Mutations in a minibinder against the UvrC GIY-YIG domain

The target was the GIY-YIG domain of UvrABC system protein C from Lactobacillus helveticus.

Target sequence: EKPGCYLMKDINGTVIYVGKSKNLKNRVRSYFKSKQVGRRAELVREIRDYDIITVSTDKEAFLLEITLIKKYQPYYNV

Starting binder sequence: SPEEDIRRVARIMLRKAREQGRVEEQREDMIDFIEDLLEPALGGDEEERRARARAIIDEVEAELFAN

Structure prediction before any mutation:
Amino acid sequence: EKPGCYLMKDINGTVIYVGKSKNLKNRVRSYFKSKQVGRRAELVREIRDYDIITVSTDKEAFLLEITLIKKYQPYYNV
Amino acid sequence: SPEEDIRRVARIMLRKAREQGRVEEQREDMIDFIEDLLEPALGGDEEERRARARAIIDEVEAELFAN
């Protein structure tokens, strides 16, 4: 399956988190670390929609993630 | 509760994937994301956390799309 990025959105459609998705057999590298429980709980409470943008290669997904984070400055990608 | 909030996220993801006809294509990605949202203290080791995430996706899918 194709790699890509997912965009988590709040009720207003604002992109609040960007993550990278790999093919079906690979795990997605999470931006959240386990020690940031409070921010994870806030993100979960705010998510109301999401989108996935697929690309052809892992390199393209890496570059796309960087581009989307720079574009949207998502609150939870710190 | 934290698990109820996580199930709400799973519900959102599954409904969106269903609208796009891509539930099976996106299943492992949804499981991966849910796994990252689970607290480590809840899940014990990584293997148990992933199994719990898969169960959540399976249960929510059944709840949403069962007759």
């Amino acid at each position: 399956e194709k790699p890509g990025c997912y965009l988590m959105k709040d009720i207003n459609g604002t992109v609040i988190y960007v993550g990278k998705s790999k093919n079906l057999k690979n795990r997605v590298r999470s931006y959240f670390k386990s020690k940031q429980v409070g921010r994870r709980a806030e993100l979960v409470r705010e998510i109301r929609d999401y989108d996935i943008i697929t690309v052809s290669t892992d390199k393209e997904a890496f570059l796309l993630e960087i581009t989307l984070i720079k574009k949207y400055q998502p609150y939870y990608n710190v | 509760s934290p698990e109820e909030d996580i199930r709400r996220v799973a519900r959102i993801m599954l409904r969106k994937a269903r609208e796009q006809g891509r539930v099976e294509e996106q299943r492992e990605d949804m499981i991966d994301f849910i796994e990252d949202l689970l607290e480590p203290a809840l899940g014990g080791d990584e293997e148990e956390r992933r199994a719990r995430a898969r169960a959540i996706i399976d249960e929510v899918e059944a709840e949403l799309f069962a007759n």

All structures and binding effects described here were computed, not measured experimentally.

Introduced into the binder, isoleucine 12 to tryptophan, glutamate 35 to phenylalanine and aspartate 36 to glycine lowered predicted affinity. Ile12 had rested against target Ile47, Arg48 and Asp49, Asp36 had made a backbone hydrogen bond to target Arg40, and Glu35 had lacked a steady partner. The variant could not be placed reliably, leaving the cause unknown.

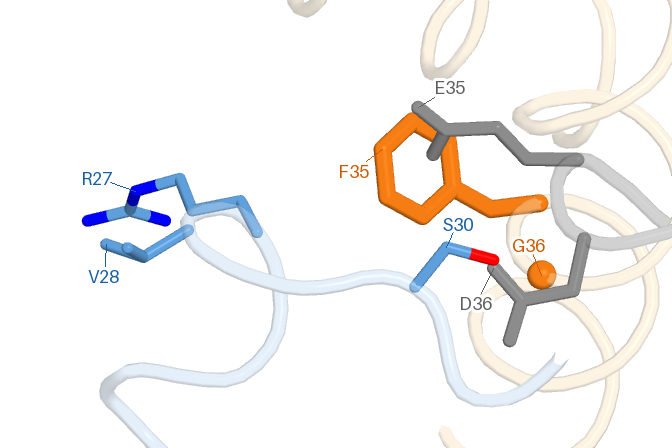
Aspartate 36 to glycine and glutamate 35 to phenylalanine, with old side chains gray, new ones orange, and target Arg27, Val28 and Ser30 blue. Each close-up shows one of several predicted models, with close polar atoms joined by dashes; a bond that most other predictions lack is treated as absent in the text.

The variant combining glutamine 26 to phenylalanine, aspartate 32 to tryptophan and aspartate 36 to glutamate seemed, in the model, to bind more strongly, and became the parent sequence. Along the binder's second helix, Phe26 gave up a hydrogen bond to target Tyr50 but stayed against Ile52. Previously unengaged, position 32 now met target Leu24 and Arg29, while the longer Glu36 formed a salt bridge with that arginine. Their separate contributions were unresolved.

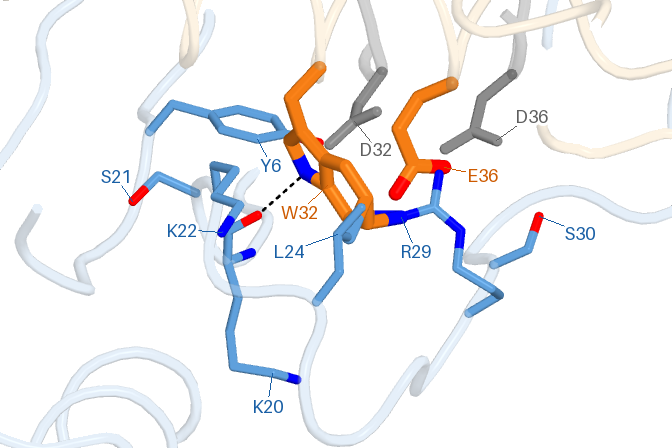
Aspartate 32 to tryptophan and aspartate 36 to glutamate, with target Leu24 and Arg29.

All told, the variant with alanine 17 to tyrosine, tryptophan 32 to tyrosine and alanine 41 to histidine was predicted to bind far more weakly than its parent. Tyr17 engaged target Tyr50 and Ile52, but binder Met13 and Lys16 lost their hydrogen bonds to Tyr50, perhaps displaced by the added ring. Tyr32 also lost target Arg29.

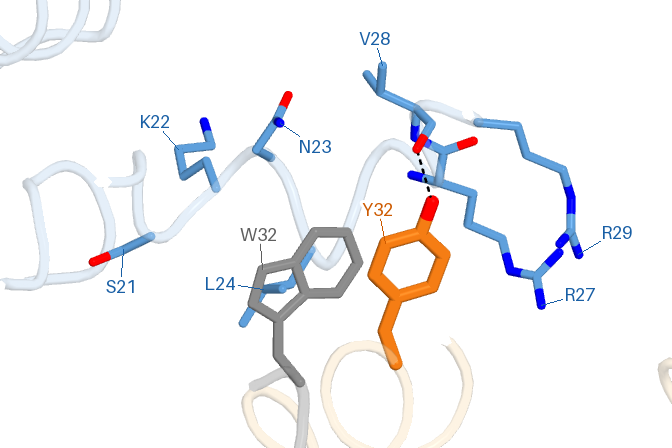
Tryptophan 32 to tyrosine, with target Leu24 and Arg29.

Mutating methionine 13 to phenylalanine, tryptophan 32 to glutamate and glutamate 46 to isoleucine made predicted binding weaker. Phe13 kept target Tyr50 and added Met8, while Glu32 traded packing against target Arg29 for a salt bridge with Arg27. These plausible contacts did not explain the decline.

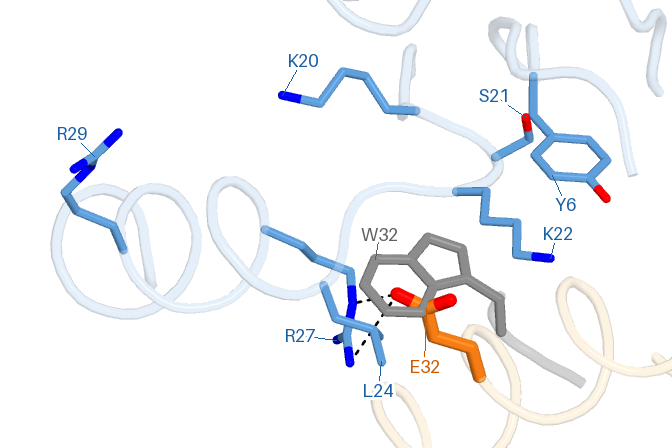
Tryptophan 32 to glutamate, with target Leu24, Arg27 and Arg29.

Introduced together, methionine 13 to isoleucine and tryptophan 32 to glutamine severely compromised computed affinity. No dependable complex emerged. Met13 had lain against target Tyr50, and a side chain branched near the backbone may have fitted there less well than flexible methionine.

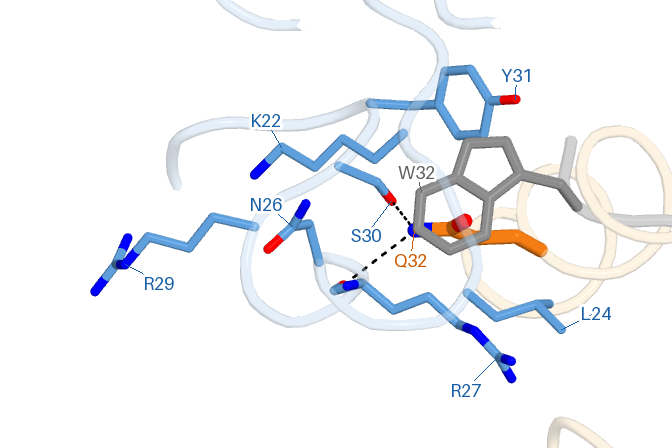
Tryptophan 32 to glutamine, with target Leu24 and Arg29.

With methionine 13 to tyrosine, glutamate 36 to aspartate and arginine 50 to tryptophan, modelled binding appeared far weaker. The mutations altered residues that had contacted target Tyr50, paired with Arg29 and grazed Leu24, respectively. The new arrangement was too uncertain to interpret.

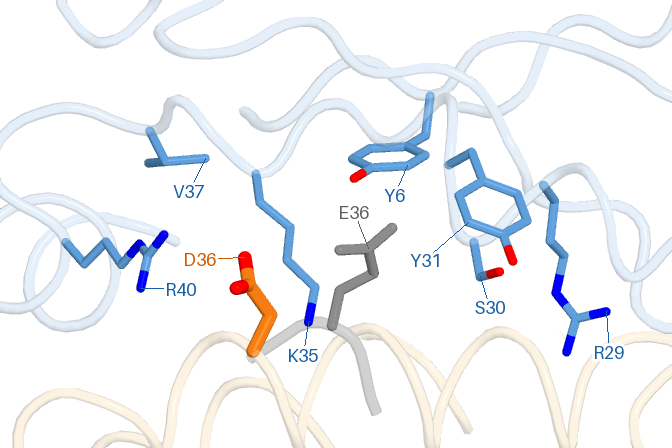
Glutamate 36 to aspartate, with target Arg29 and Arg40.

Overall, the variant carrying lysine 16 to threonine and phenylalanine 26 to tyrosine was expected to bind much more weakly. Lys16, in the first helix, had formed salt bridges with target Asp49 and Asp51, and Phe26 had covered target Ile52. Short, neutral threonine could not replace those bridges, a possible cause, although no reliable structure supported it.

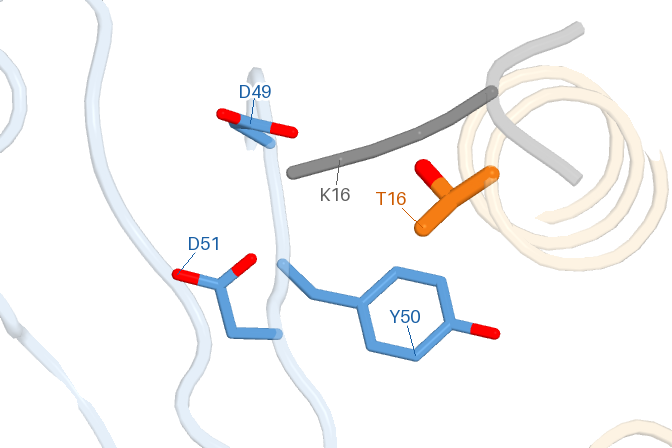
Lysine 16 to threonine, with target Asp49, Tyr50 and Asp51.

Changing aspartate 5 to glutamate, tryptophan 32 to aspartate and alanine 41 to valine weakened predicted binding. Asp32 left target Leu24 and Arg29 to hydrogen-bond with the Lys22 backbone, and binder Arg8 stopped packing against target Arg45. Glu5 remained peripheral, and Val41 had no steady partner.

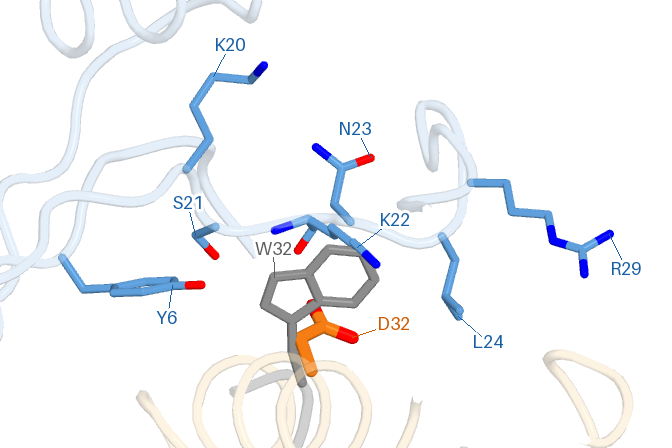
Tryptophan 32 to aspartate, with target Lys22, Leu24 and Arg29.

Placed in the parent sequence, aspartate 5 to asparagine, valine 9 to phenylalanine and phenylalanine 33 to tryptophan reduced computed affinity. Asn5 met target Arg45, and Phe9 exchanged target Val44 for Met8. Trp33 kept target Tyr6, Met8 and Tyr17 but exchanged Ile47 for Gly19. Binder Arg8 lost its hydrogen bond to the target Ile47 backbone, suggesting that the larger rings crowded this hydrophobic patch.

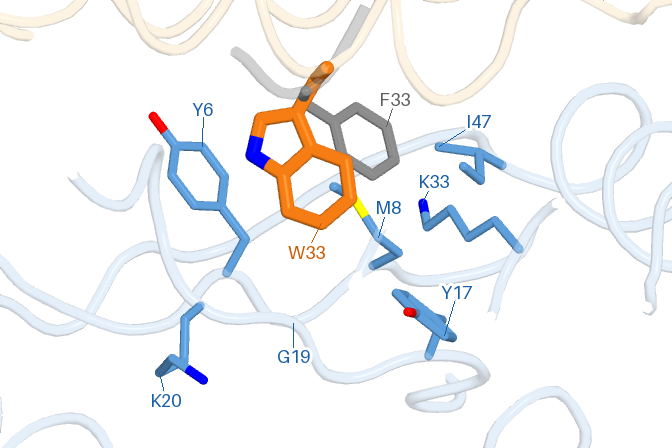
Phenylalanine 33 to tryptophan, with target Tyr6, Met8, Tyr17 and Ile47.

The variant with lysine 16 to tyrosine and aspartate 29 to glutamine seemed, by prediction, to bind less strongly. Tyr16 hydrogen-bonded to target Asp51 and the Ile52 backbone but forfeited the salt bridges, again suggesting that charge mattered here. Gln29 switched its hydrogen bond from the backbone of target Lys22 to that of Lys2.

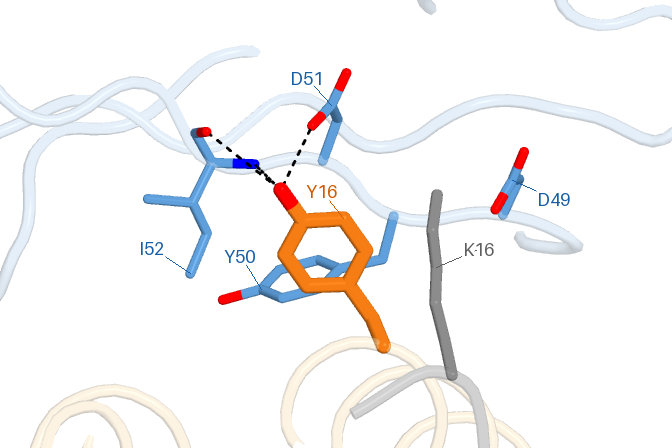
Lysine 16 to tyrosine, with target Asp49, Asp51 and Ile52.

Taken together, lysine 16 to arginine, tryptophan 32 to aspartate and alanine 41 to glutamate gave far weaker predicted binding. Arg16 held target Asp49 but lost Asp51 and the bond to the Tyr50 backbone, so lysine's shape may have mattered alongside its charge. Asp32 also moved to target Lys22, which prevented blaming arginine alone.

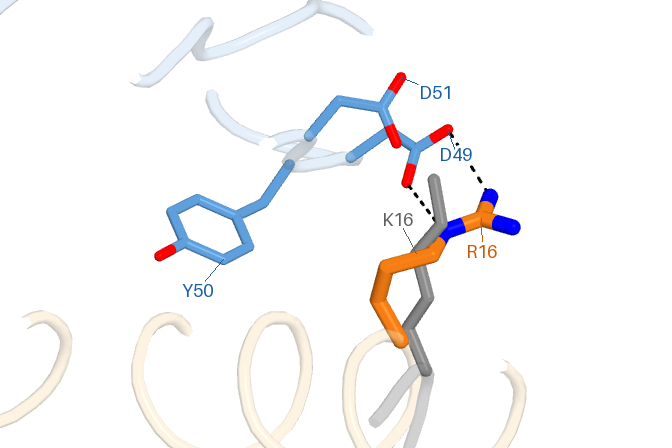
Lysine 16 to arginine, with target Asp49, Tyr50 and Asp51.

Mutating aspartate 5 to tyrosine and tryptophan 32 to methionine made modelled binding much weaker. Tyr5 leaned on target Arg45, and Met32 shifted from target Leu24 and Arg29 to Ser21 and Lys22. Binder Arg8 lost its bond to the target Ile47 backbone, possibly disturbed by the ring a helical turn away.

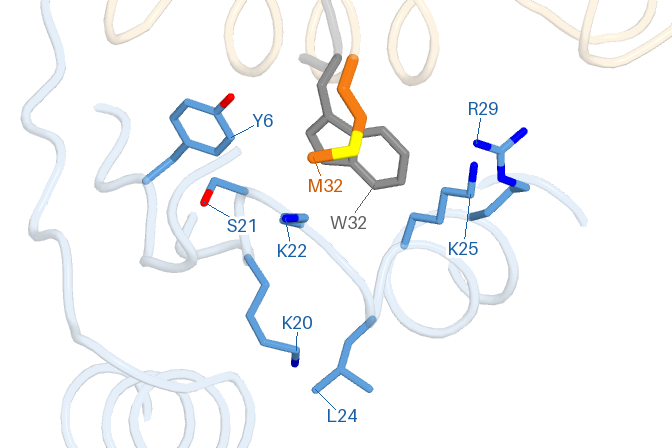
Tryptophan 32 to methionine, with target Ser21, Lys22, Leu24 and Arg29.

Introduced as a pair, tryptophan 32 to aspartate and alanine 41 to valine compromised predicted affinity. Asp32 replaced packing against target Leu24 and Arg29 with a salt bridge to Arg27, while Val41 made no lasting contact. Either lost packing in this parent or an indirect effect of valine could have been responsible.

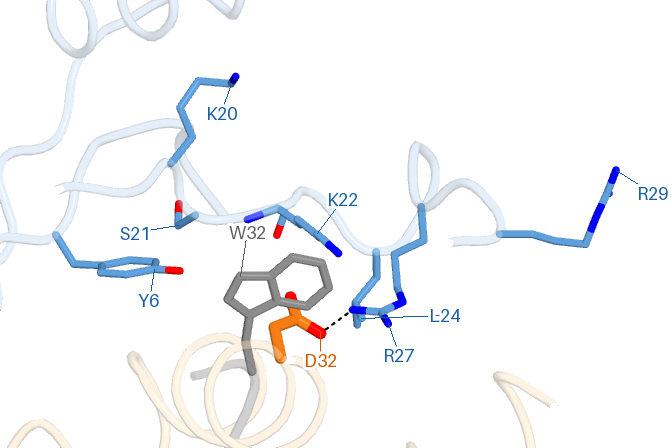
Tryptophan 32 to aspartate, with target Leu24, Arg27 and Arg29.

The variant with leucine 37 to tyrosine and glutamate 39 to leucine appeared to bind less strongly in the model. Tyr37 left target Val44 for Tyr17 and Phe32, and Leu39 lost a glancing contact with target Arg40. The binder shifted and its Phe33 lost target Tyr6, perhaps because tyrosine was too bulky for leucine's place.

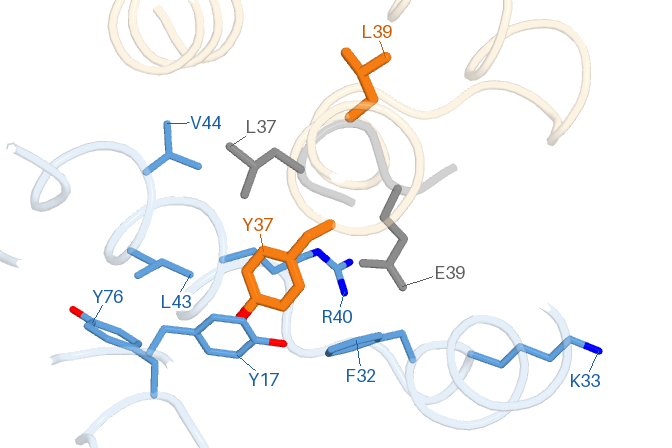
Leucine 37 to tyrosine and glutamate 39 to leucine, with target Tyr17, Phe32, Arg40 and Val44.

All told, the variant with aspartate 5 to glutamate and aspartate 29 to isoleucine was predicted to bind more strongly, and became the parent sequence. Ile29 exchanged a hydrogen bond to the target Lys22 backbone for packing against Tyr6 and Ile52, and binder Glu36 gained a hydrogen bond to target Tyr17. Glu5 still only brushed target Val44 and Arg45, so extended hydrophobic contact was the likelier, though unproven, cause.

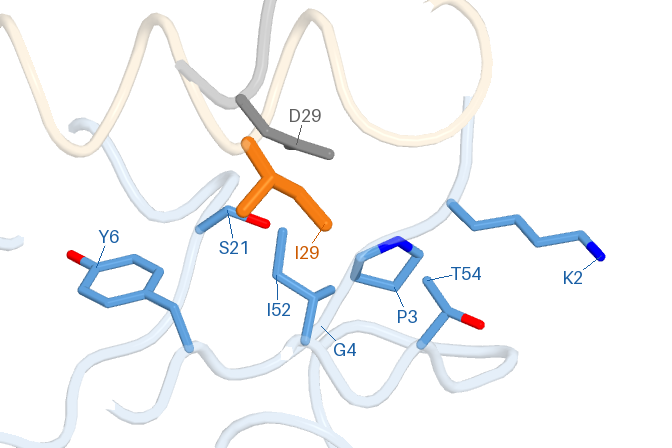
Aspartate 29 to isoleucine, with target Tyr6 and Ile52.

Changing isoleucine 6 to alanine, glutamate 25 to lysine and tryptophan 32 to serine left predicted binding about the same, and the parent was retained. Binder positions 6 and 25 were marginal to the interface. Trp32 had by now spread across target Tyr6, Ser21, Asn23, Leu24 and Arg27, whereas Ser32 touched Ser21 and hydrogen-bonded to the target Lys22 backbone. The large ring thus seemed dispensable in this background.

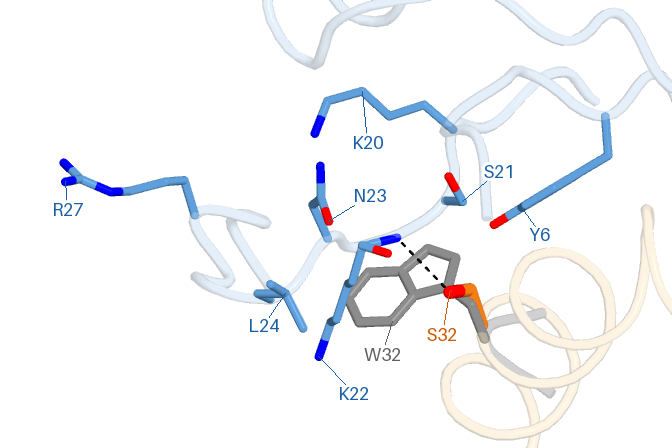
Tryptophan 32 to serine, with target Ser21, Lys22 and Leu24.

Introduced into the parent sequence, glutamate 5 to glycine and tryptophan 32 to aspartate improved predicted affinity, and both were kept. Gly5 only grazed target Val44. In place of tryptophan's broad contact, Asp32 settled against target Ser21 and Lys22 and hydrogen-bonded to the latter's backbone, while binder Glu35 gained a salt bridge to the same lysine. Earlier variants restoring Asp32 had fared poorly, but all lacked Ile29 and also changed Ala41, so its value probably depended on context.

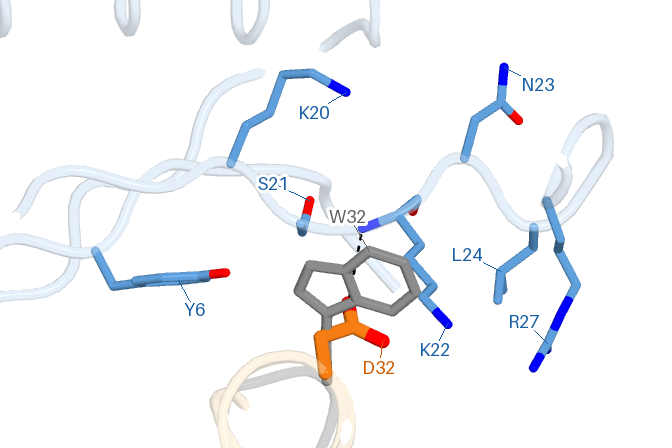
Tryptophan 32 to aspartate, with target Ser21, Lys22 and Arg27.

This last variant was the best overall, with predicted binding far stronger than at the start. It carried Gly5, Phe26, Ile29 and Glu36, with position 32 back to its original aspartate.

Final binder sequence: SPEEGIRRVARIMLRKAREQGRVEEFREIMIDFIEELLEPALGGDEEERRARARAIIDEVEAELFAN

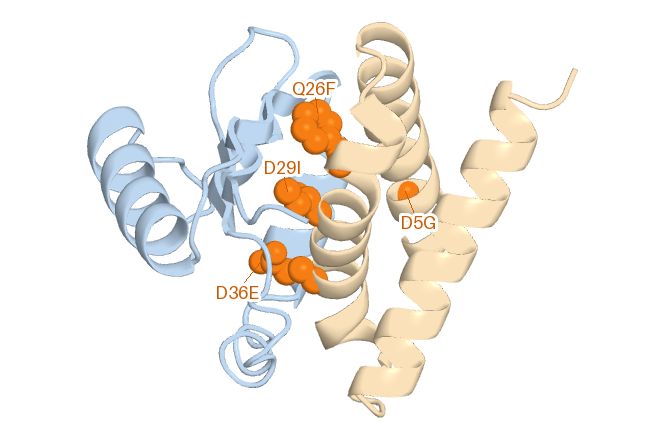
The final complex, with the target pale blue, the binder pale orange and side chains differing from the start as orange spheres.

The predictions favored a hydrophobic face on the binder's second helix: Phe26 against target Ile52, Ile29 against target Tyr6 and Ile52, Phe33 among target Tyr6, Met8, Tyr17 and Ile47, and Leu37 against target Arg40 and Val44. Acidic side chains bordered it, with Glu36 hydrogen-bonding to target Tyr6 and Tyr17, and Asp32, Glu35 and Glu46 gathered around target Lys22. On the first helix, they favored Lys16 between target Asp49 and Asp51, flexible Met13 against target Tyr50, aliphatic Val9 and Ile12, and Arg8 bonding to the target backbone at Val44, Arg45 and Ile47.

The predictions disfavored replacing binder Met13, Lys16 or Ala41, or placing larger rings at positions 9, 12, 17, 33 and 37, although none of these mutations was tested alone.